Design review of a minibinder against NADH dehydrogenase 1 alpha subcomplex assembly factor 3

The target was NADH dehydrogenase [ubiquinone] 1 alpha subcomplex assembly factor 3 from an unclassified SAR116 cluster bacterium, possibly a single domain of the protein. Its site took in a strand near the N terminus, neighbouring strands and loops, and one face of a helix.

Target sequence: MSRPTTDDHNPLVSVQEFPTDSQLQVVNSYGGGGFRIAKQSVTGSQFVLPRQTAEWPPRTEADIDIDDILMRLTETGTDLLVLGVGERPQSNLPHLAAALRDKGIKLEVMSTSAACRTWNVLLTEGRAVAAGLLAVD

Starting binder, 67 residues: MPELTYDPERDVVRGPDGEPFAMVLDAGDHYEVQVALESKNILLFYAAKNEAAMIAAMREAYEEANR

Modelled complex:
């Protein structure tokens, strides 16, 4: 991966740049019950693939539907699901983790804010990743 | 003189208008300030955990967000 471009003698701040293209579903911002993704403002939770974003019904961690996630990931080639579950995870979602493991898919559960940041990096690395992002205010 | 604020409740940096323009990760031993603007590459600014470094990272991120 790219290294910080200011790693010589600037101790205060280092910077790293990740190339993108116009079709990657980069999360630009979140909050207010929605997101800005790939130049579009969207309301509510979103399920994000590298080049496609779709509305996602869950509003809370408890509302997450395992079968729906498995359906959305079918034939996508995904090997990692990043799940942003609001302000903080309430559990590690062991039933979802087990179902995904049976499909060869790793699960990483974190806050929505962390998921958005993590998603953007993984996306630019060309990883076979998907994200489920619960909206936050 | 732009007033920039770090909002740790939402993990964002807000500009003078109160709107977020960058996302923040507290990585334990440093901060990462991420700018993911629509028509630009993603920029990640790494800052040591001290006030001067964080102010510098927020300012550099703001300059990129508004260039």
């Amino acid at each position: 991966m790219s290294r910080p471009t200011t790693d010589d003698h600037n101790p205060l701040v280092s910077v790293q740049e990740f190339p993108t293209d116009s079709q990657l579903q980069v999360v630009n911002s979140y909050g207010g019950g929605g997101f800005r993704i790939a130049k579009q403002s969207v309301t509510g939770s979103q399920f994000v693939l590298p080049r496609q974003t779709a509305e996602w019904p869950p509003r809370t961690e408890a509302d997450i539907d395992i079968d729906d996630i498995l359906m959305r990931l079918t034939e996508t080639g995904t090997d990692l699901l990043v799940l942003g579950v609001g302000e903080r995870p309430q559990s590690n979602l062991p039933h979802l983790a087990a179902a995904l493991r049976d499909k060869g898919i790793k699960l990483e559960v974190m806050s929505t804010s962390a998921a958005c940041r993590t998603w953007n990096v993984l996306l630019t690395e060309g990883r076979a990743v998907a994200a489920g992002l619960l909206a936050v205010d | 003189m732009p007033e920039l604020t770090y909002d740790p409740e939402r993990d964002v940096v807000r500009g003078p208008d109160g709107e977020p323009f960058a996302m923040v990760l507290d990585a334990g031993d440093h901060y990462e300030v991420q700018v993911a603007l629509e028509s630009k590459n993603i920029l990640l600014f790494y800052a040591a955990k001290n006030e001067a470094a964080m102010i510098a990272a927020m300012r550099e991120a703001y300059e990129e967000a508004n260039r």

Every structure and outcome here was computed, and none was measured in a lab. Each candidate carried one mutation and was compared with the reference, the best design up to that point.

In the starting model, binder I42, L44 and Y46 paired backbone to backbone with target F18, Q16 and S14. Binder R10, D11, V12 and M23 gathered around target Y30, while binder V24, L25 and Q34 met the helix at target R117.

The first candidate, L44I, was predicted to be a worse binder. Binder L44 had paired with target Q16 and packed against F18, but the mutant could not be placed with confidence. Isoleucine branches closer to the backbone, and that shape may have fitted poorly.

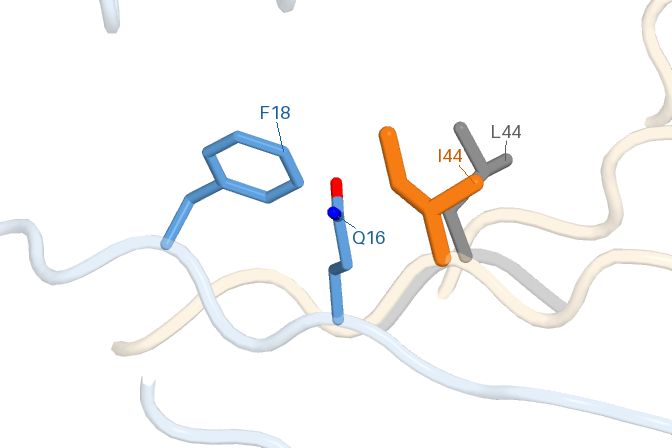
L44I beside target Q16 and F18, with the old side chain in gray, the new one in orange and target residues in blue. Dashes in these pictures mark polar contacts in a single prediction; the text counts only contacts that most of the models share.

With E38N present, the binder's hold was expected to loosen. In its loop, binder E38 had formed a salt bridge with target R36 and rested against K39. The asparagine variant had no reliable placement, plausibly because a shorter, neutral side chain could not satisfy that basic patch.

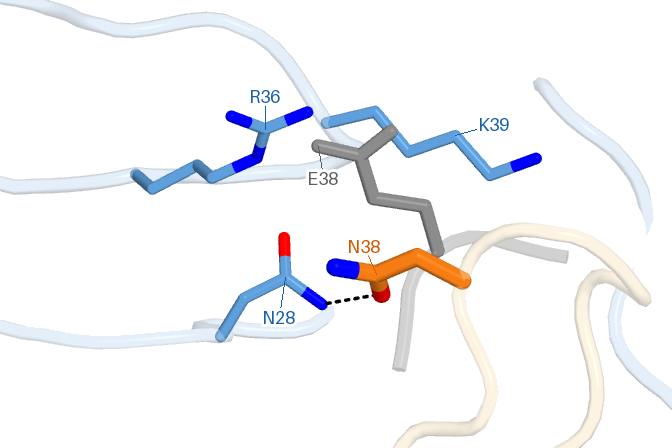
E38N with target N28, R36 and K39.

The R10M variant came out neither stronger nor weaker in the prediction. This binder loop position kept its backbone hydrogen bond to target Y30 and its packing on D137, but lost the salt bridge to E87 and the hydrogen bond to the D137 backbone. Those polar contacts apparently added little.

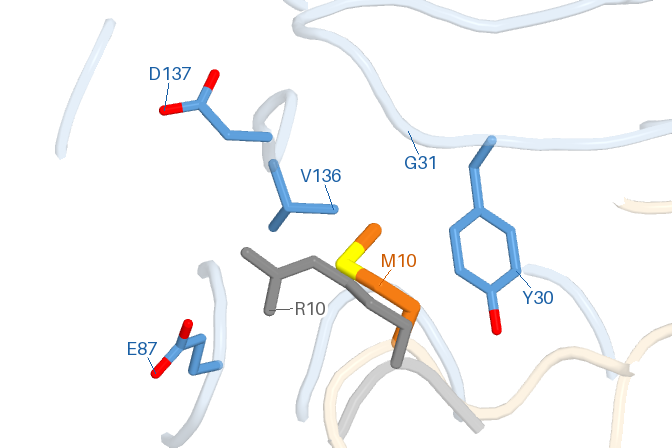
R10M with target Y30, E87, D137 and nearby residues.

D11E was expected to strengthen the complex greatly, and it became the reference. Like aspartate, the glutamate on the binder's second strand hydrogen-bonded to target S113 and, through its backbone, to Y30. It also formed a salt bridge with R117, which the extra methylene probably brought within reach. Elsewhere, binder A48 gained backbone pairing with target L12.

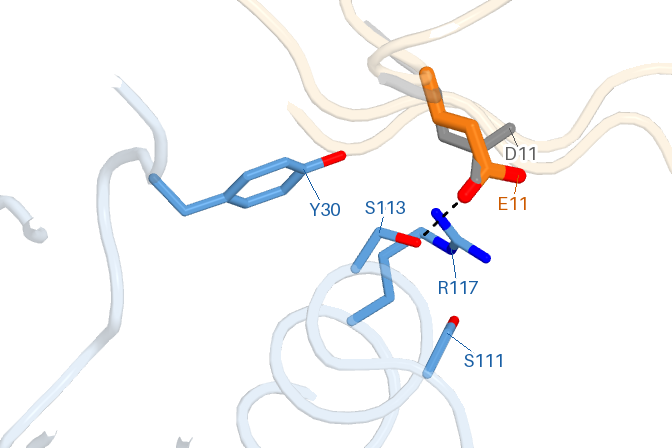
D11E with target Y30, S111, S113 and R117.

With L44R, predicted binding weakened sharply. Leucine's pairing with target Q16 and packing on F18 gave way to an uncertain arrangement. A long, charged side chain was presumably a poor partner for that aromatic surface.

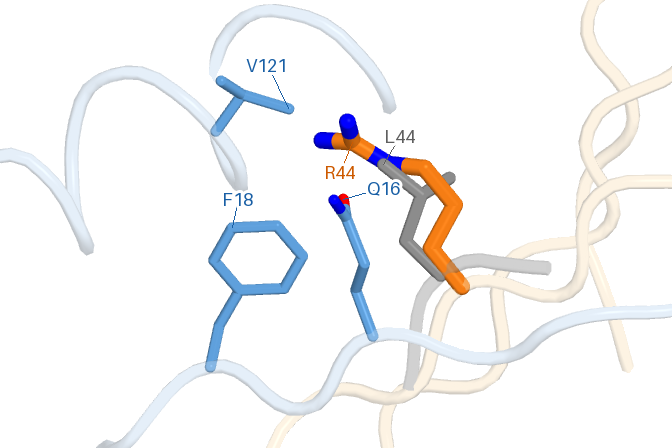
L44R with target Q16, F18 and V121.

The L44Y variant appeared in the model to bind far less strongly than the reference. It too lacked a dependable pose, so no new contacts could be read. With isoleucine, arginine and tyrosine all disfavored, the position beside target F18 seemed to need leucine's particular size and shape.

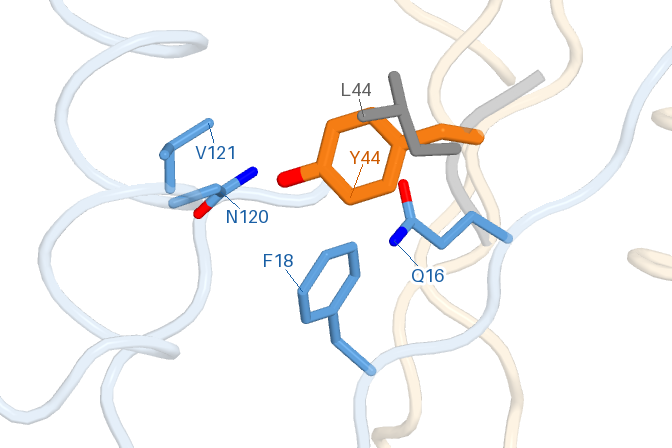
L44Y with target Q16, F18, N120 and V121.

Y46H was predicted to be a neutral change. Tyrosine and histidine both paired with target S14 through the binder strand's backbone, so the choice of ring probably mattered little.

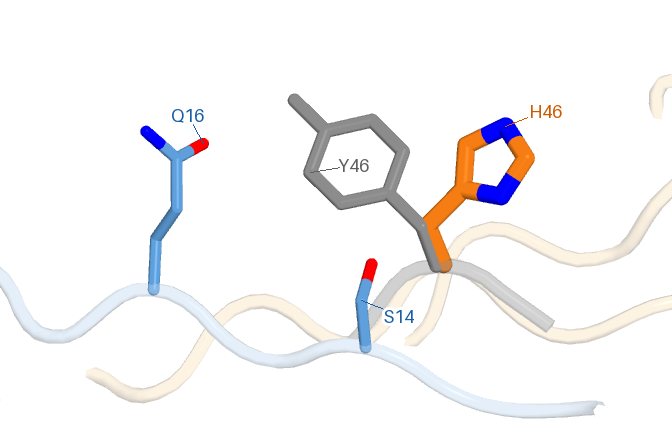
Y46H with target S14 and Q16.

With Q34D in place, the modelled hold loosened greatly. From the binder's fourth strand, Q34 had packed on target R117 and hydrogen-bonded to both its backbone and N120. Aspartate kept only the N120 bond. It is shorter and lacks the amide that can donate to a backbone carbonyl, which likely explained the loss.

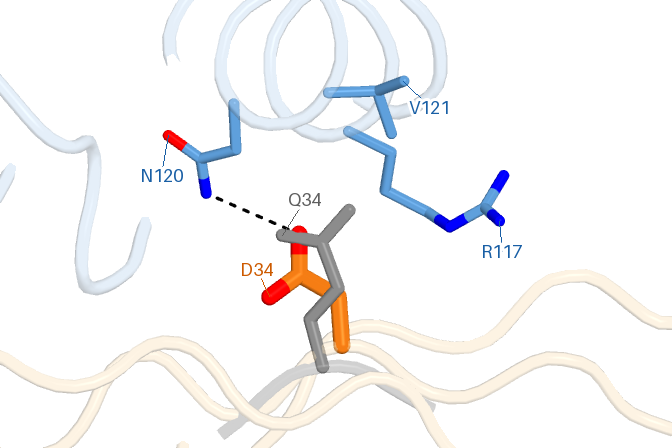
Q34D with target R117, N120 and V121.

The P20Q variant was the stronger binder in the prediction and was carried forward alongside D11E. Proline in this binder loop had only packed against target S29. Glutamine kept that contact and added a hydrogen bond to the Y30 backbone, which proline's side chain cannot make. Binder M23 also gained packing on target N28.

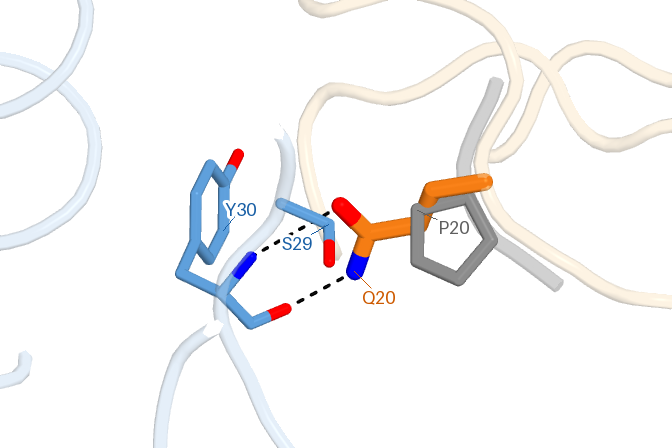
P20Q with target S29 and Y30.

Q20I was expected to weaken the complex severely. Isoleucine still touched target S29 but lost the bond to the Y30 backbone. Farther away, binder S39 lost a hydrogen bond to target K39, and binder L43 came off target V15. Together with the proline result, this suggested that glutamine's polar tip was the useful feature.

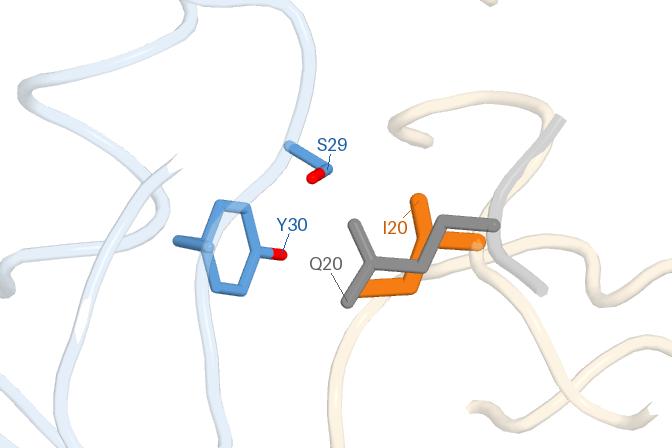
Q20I with target S29 and Y30.

With L43V, computed binding fell steeply. Binder L43, on the pairing strand, had covered target V15 and E17, whereas valine reached only E17. New packing of binder Y46 on target S14 and binder E60 on target V13 did not compensate. Valine was probably too short to shield V15.

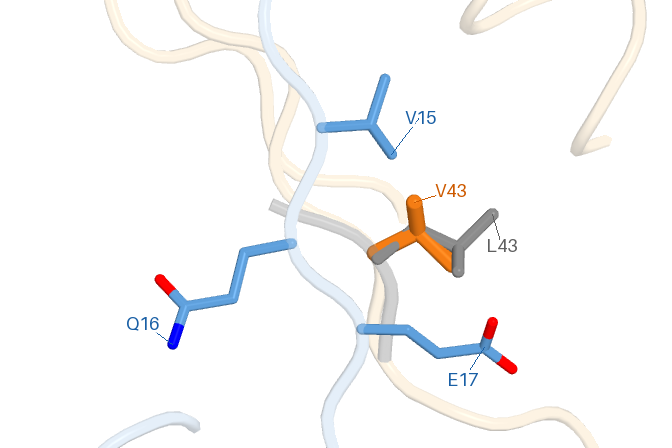
L43V with target V15, Q16 and E17.

The M23F variant seemed, as modelled, to bind about as strongly as the reference and was not kept. Methionine on the binder's third strand had spread across target V27, N28, S29, Y30 and R117. The ring gave up V27 and S29 and picked up C116. Binder E11 and V12 lost contacts with target Y30, and other contacts shifted along the paired strands, so gains and losses may have cancelled.

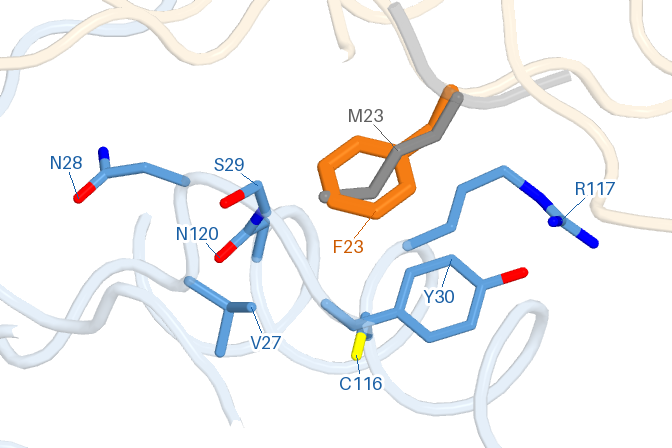
M23F with target V27 through Y30, C116, R117 and N120.

A47K was predicted to be a much better binder and joined D11E and P20Q in the reference. Alanine had only grazed target L12 and V13, but lysine paired backbone to backbone with S14, formerly the partner of binder Y46. The binder strand had slipped by one residue, so that L43 now paired with target F18 and F45 with Q16. Binder E38 also gained hydrogen bonds to target N28 and K39, while a few nearby ones were lost. The benefit probably came from this new register, since lysine itself formed no salt bridge.

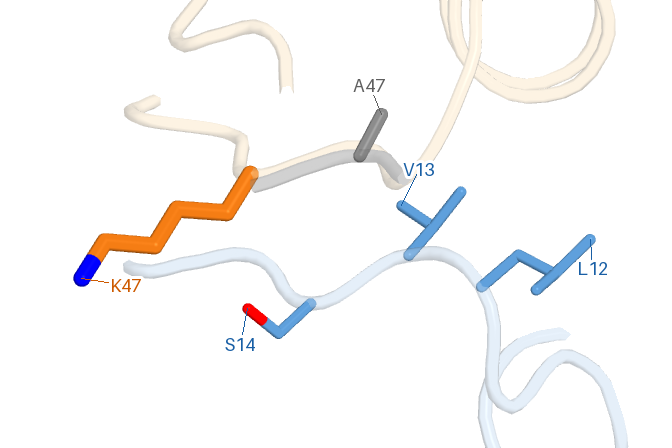
A47K with target L12, V13 and S14.

Given K47E, the predicted hold stayed about the same, and lysine was retained. Glutamate kept the backbone pairing with target S14, although binder F45 lost its packing on target F18. Tolerance of the opposite charge argued against an electrostatic role for this position.

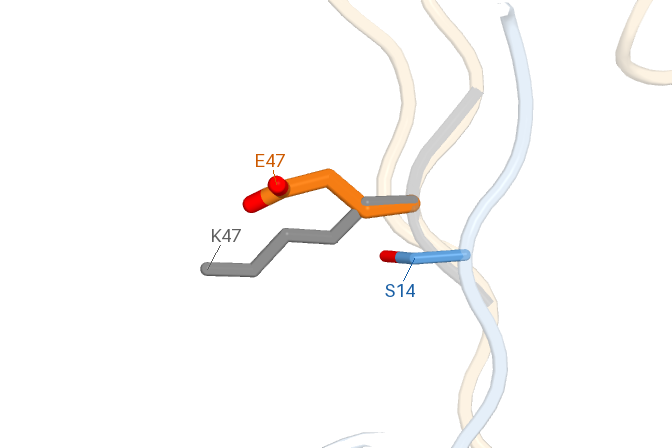
K47E with target S14.

The F21I variant was computed to be neither stronger nor weaker. Binder F21, on the third strand, had only brushed target N28, and isoleucine made no lasting contact. There was apparently little to lose.

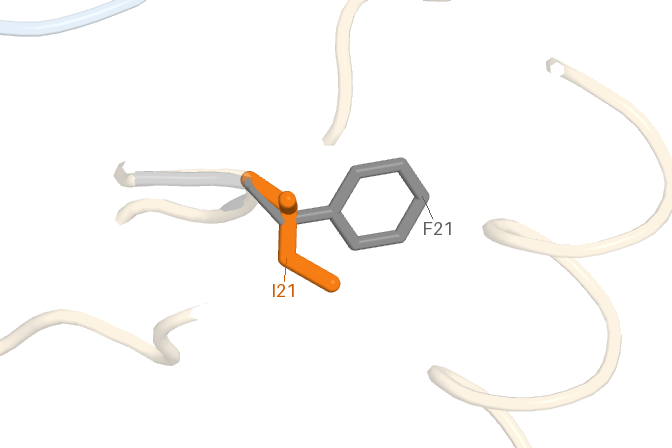
F21I, with no target residue close enough to be drawn.

K47G was expected to weaken the complex greatly. Glycine lost the pairing with target S14 and, like the earlier alanine, merely skimmed L12 and V13. Binder E38 lost its bond to target N28, and several older contacts returned, including that of binder N41 with target E17. Lysine and glutamate both favor strands more than glycine or alanine do, which may have helped them hold the shifted register.

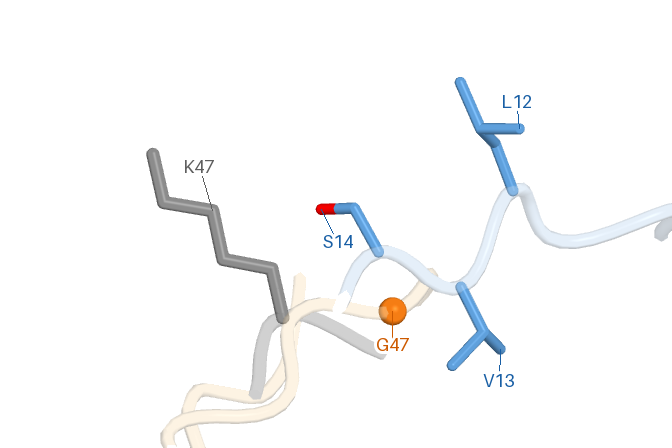
K47G with target L12, V13 and S14.

With R10Q, predicted binding held steady, and the reference was unchanged. Glutamine kept the backbone hydrogen bond to target Y30 but gave up arginine's bonds to E87 and D137. As with methionine, the backbone contact appeared to be enough.

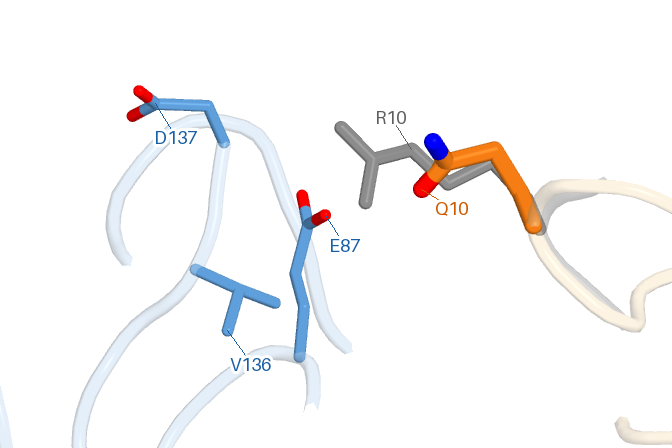
R10Q with target E87, V136 and D137.

The best design overall carried D11E, P20Q and A47K. It was predicted to bind far better than the start, with a confidently modelled interface.

Final sequence: MPELTYDPEREVVRGPDGEQFAMVLDAGDHYEVQVALESKNILLFYKAKNEAAMIAAMREAYEEANR

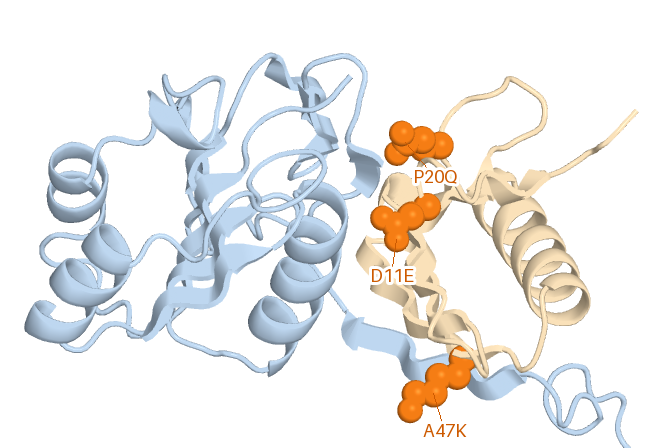
The final complex, with the target in pale blue, the binder in pale orange and the side chains that differ from the start as orange spheres.

Taken together, the predictions favored a binder strand paired along target L12 to F18, through binder K49, K47, F45 and L43. Position 47 did best with a long side chain, of either charge, and poorly with alanine or glycine. In that register, binder F45 lay against target F18, N120, V121 and T124, L43 against V26 and N120, and L44 against V15 and E17. Leucine was preferred at 43 and 44, although both were tested only before the strand shifted.

Away from that strand, the models favored polar side chains with enough reach: glutamate at binder 11 for target S113 and R117, glutamine at 20 for the Y30 backbone, glutamine at 34 for R117 and N120, and glutamate at 38 for R36. Binder 23 accepted either methionine or phenylalanine against target Y30 and R117, and positions 10, 21 and 46 tolerated the substitutions tried. The changes to avoid were shorter side chains at 11, 34, 38 or 43, a nonpolar one at 20, and beta-branched, charged or aromatic replacements at 44.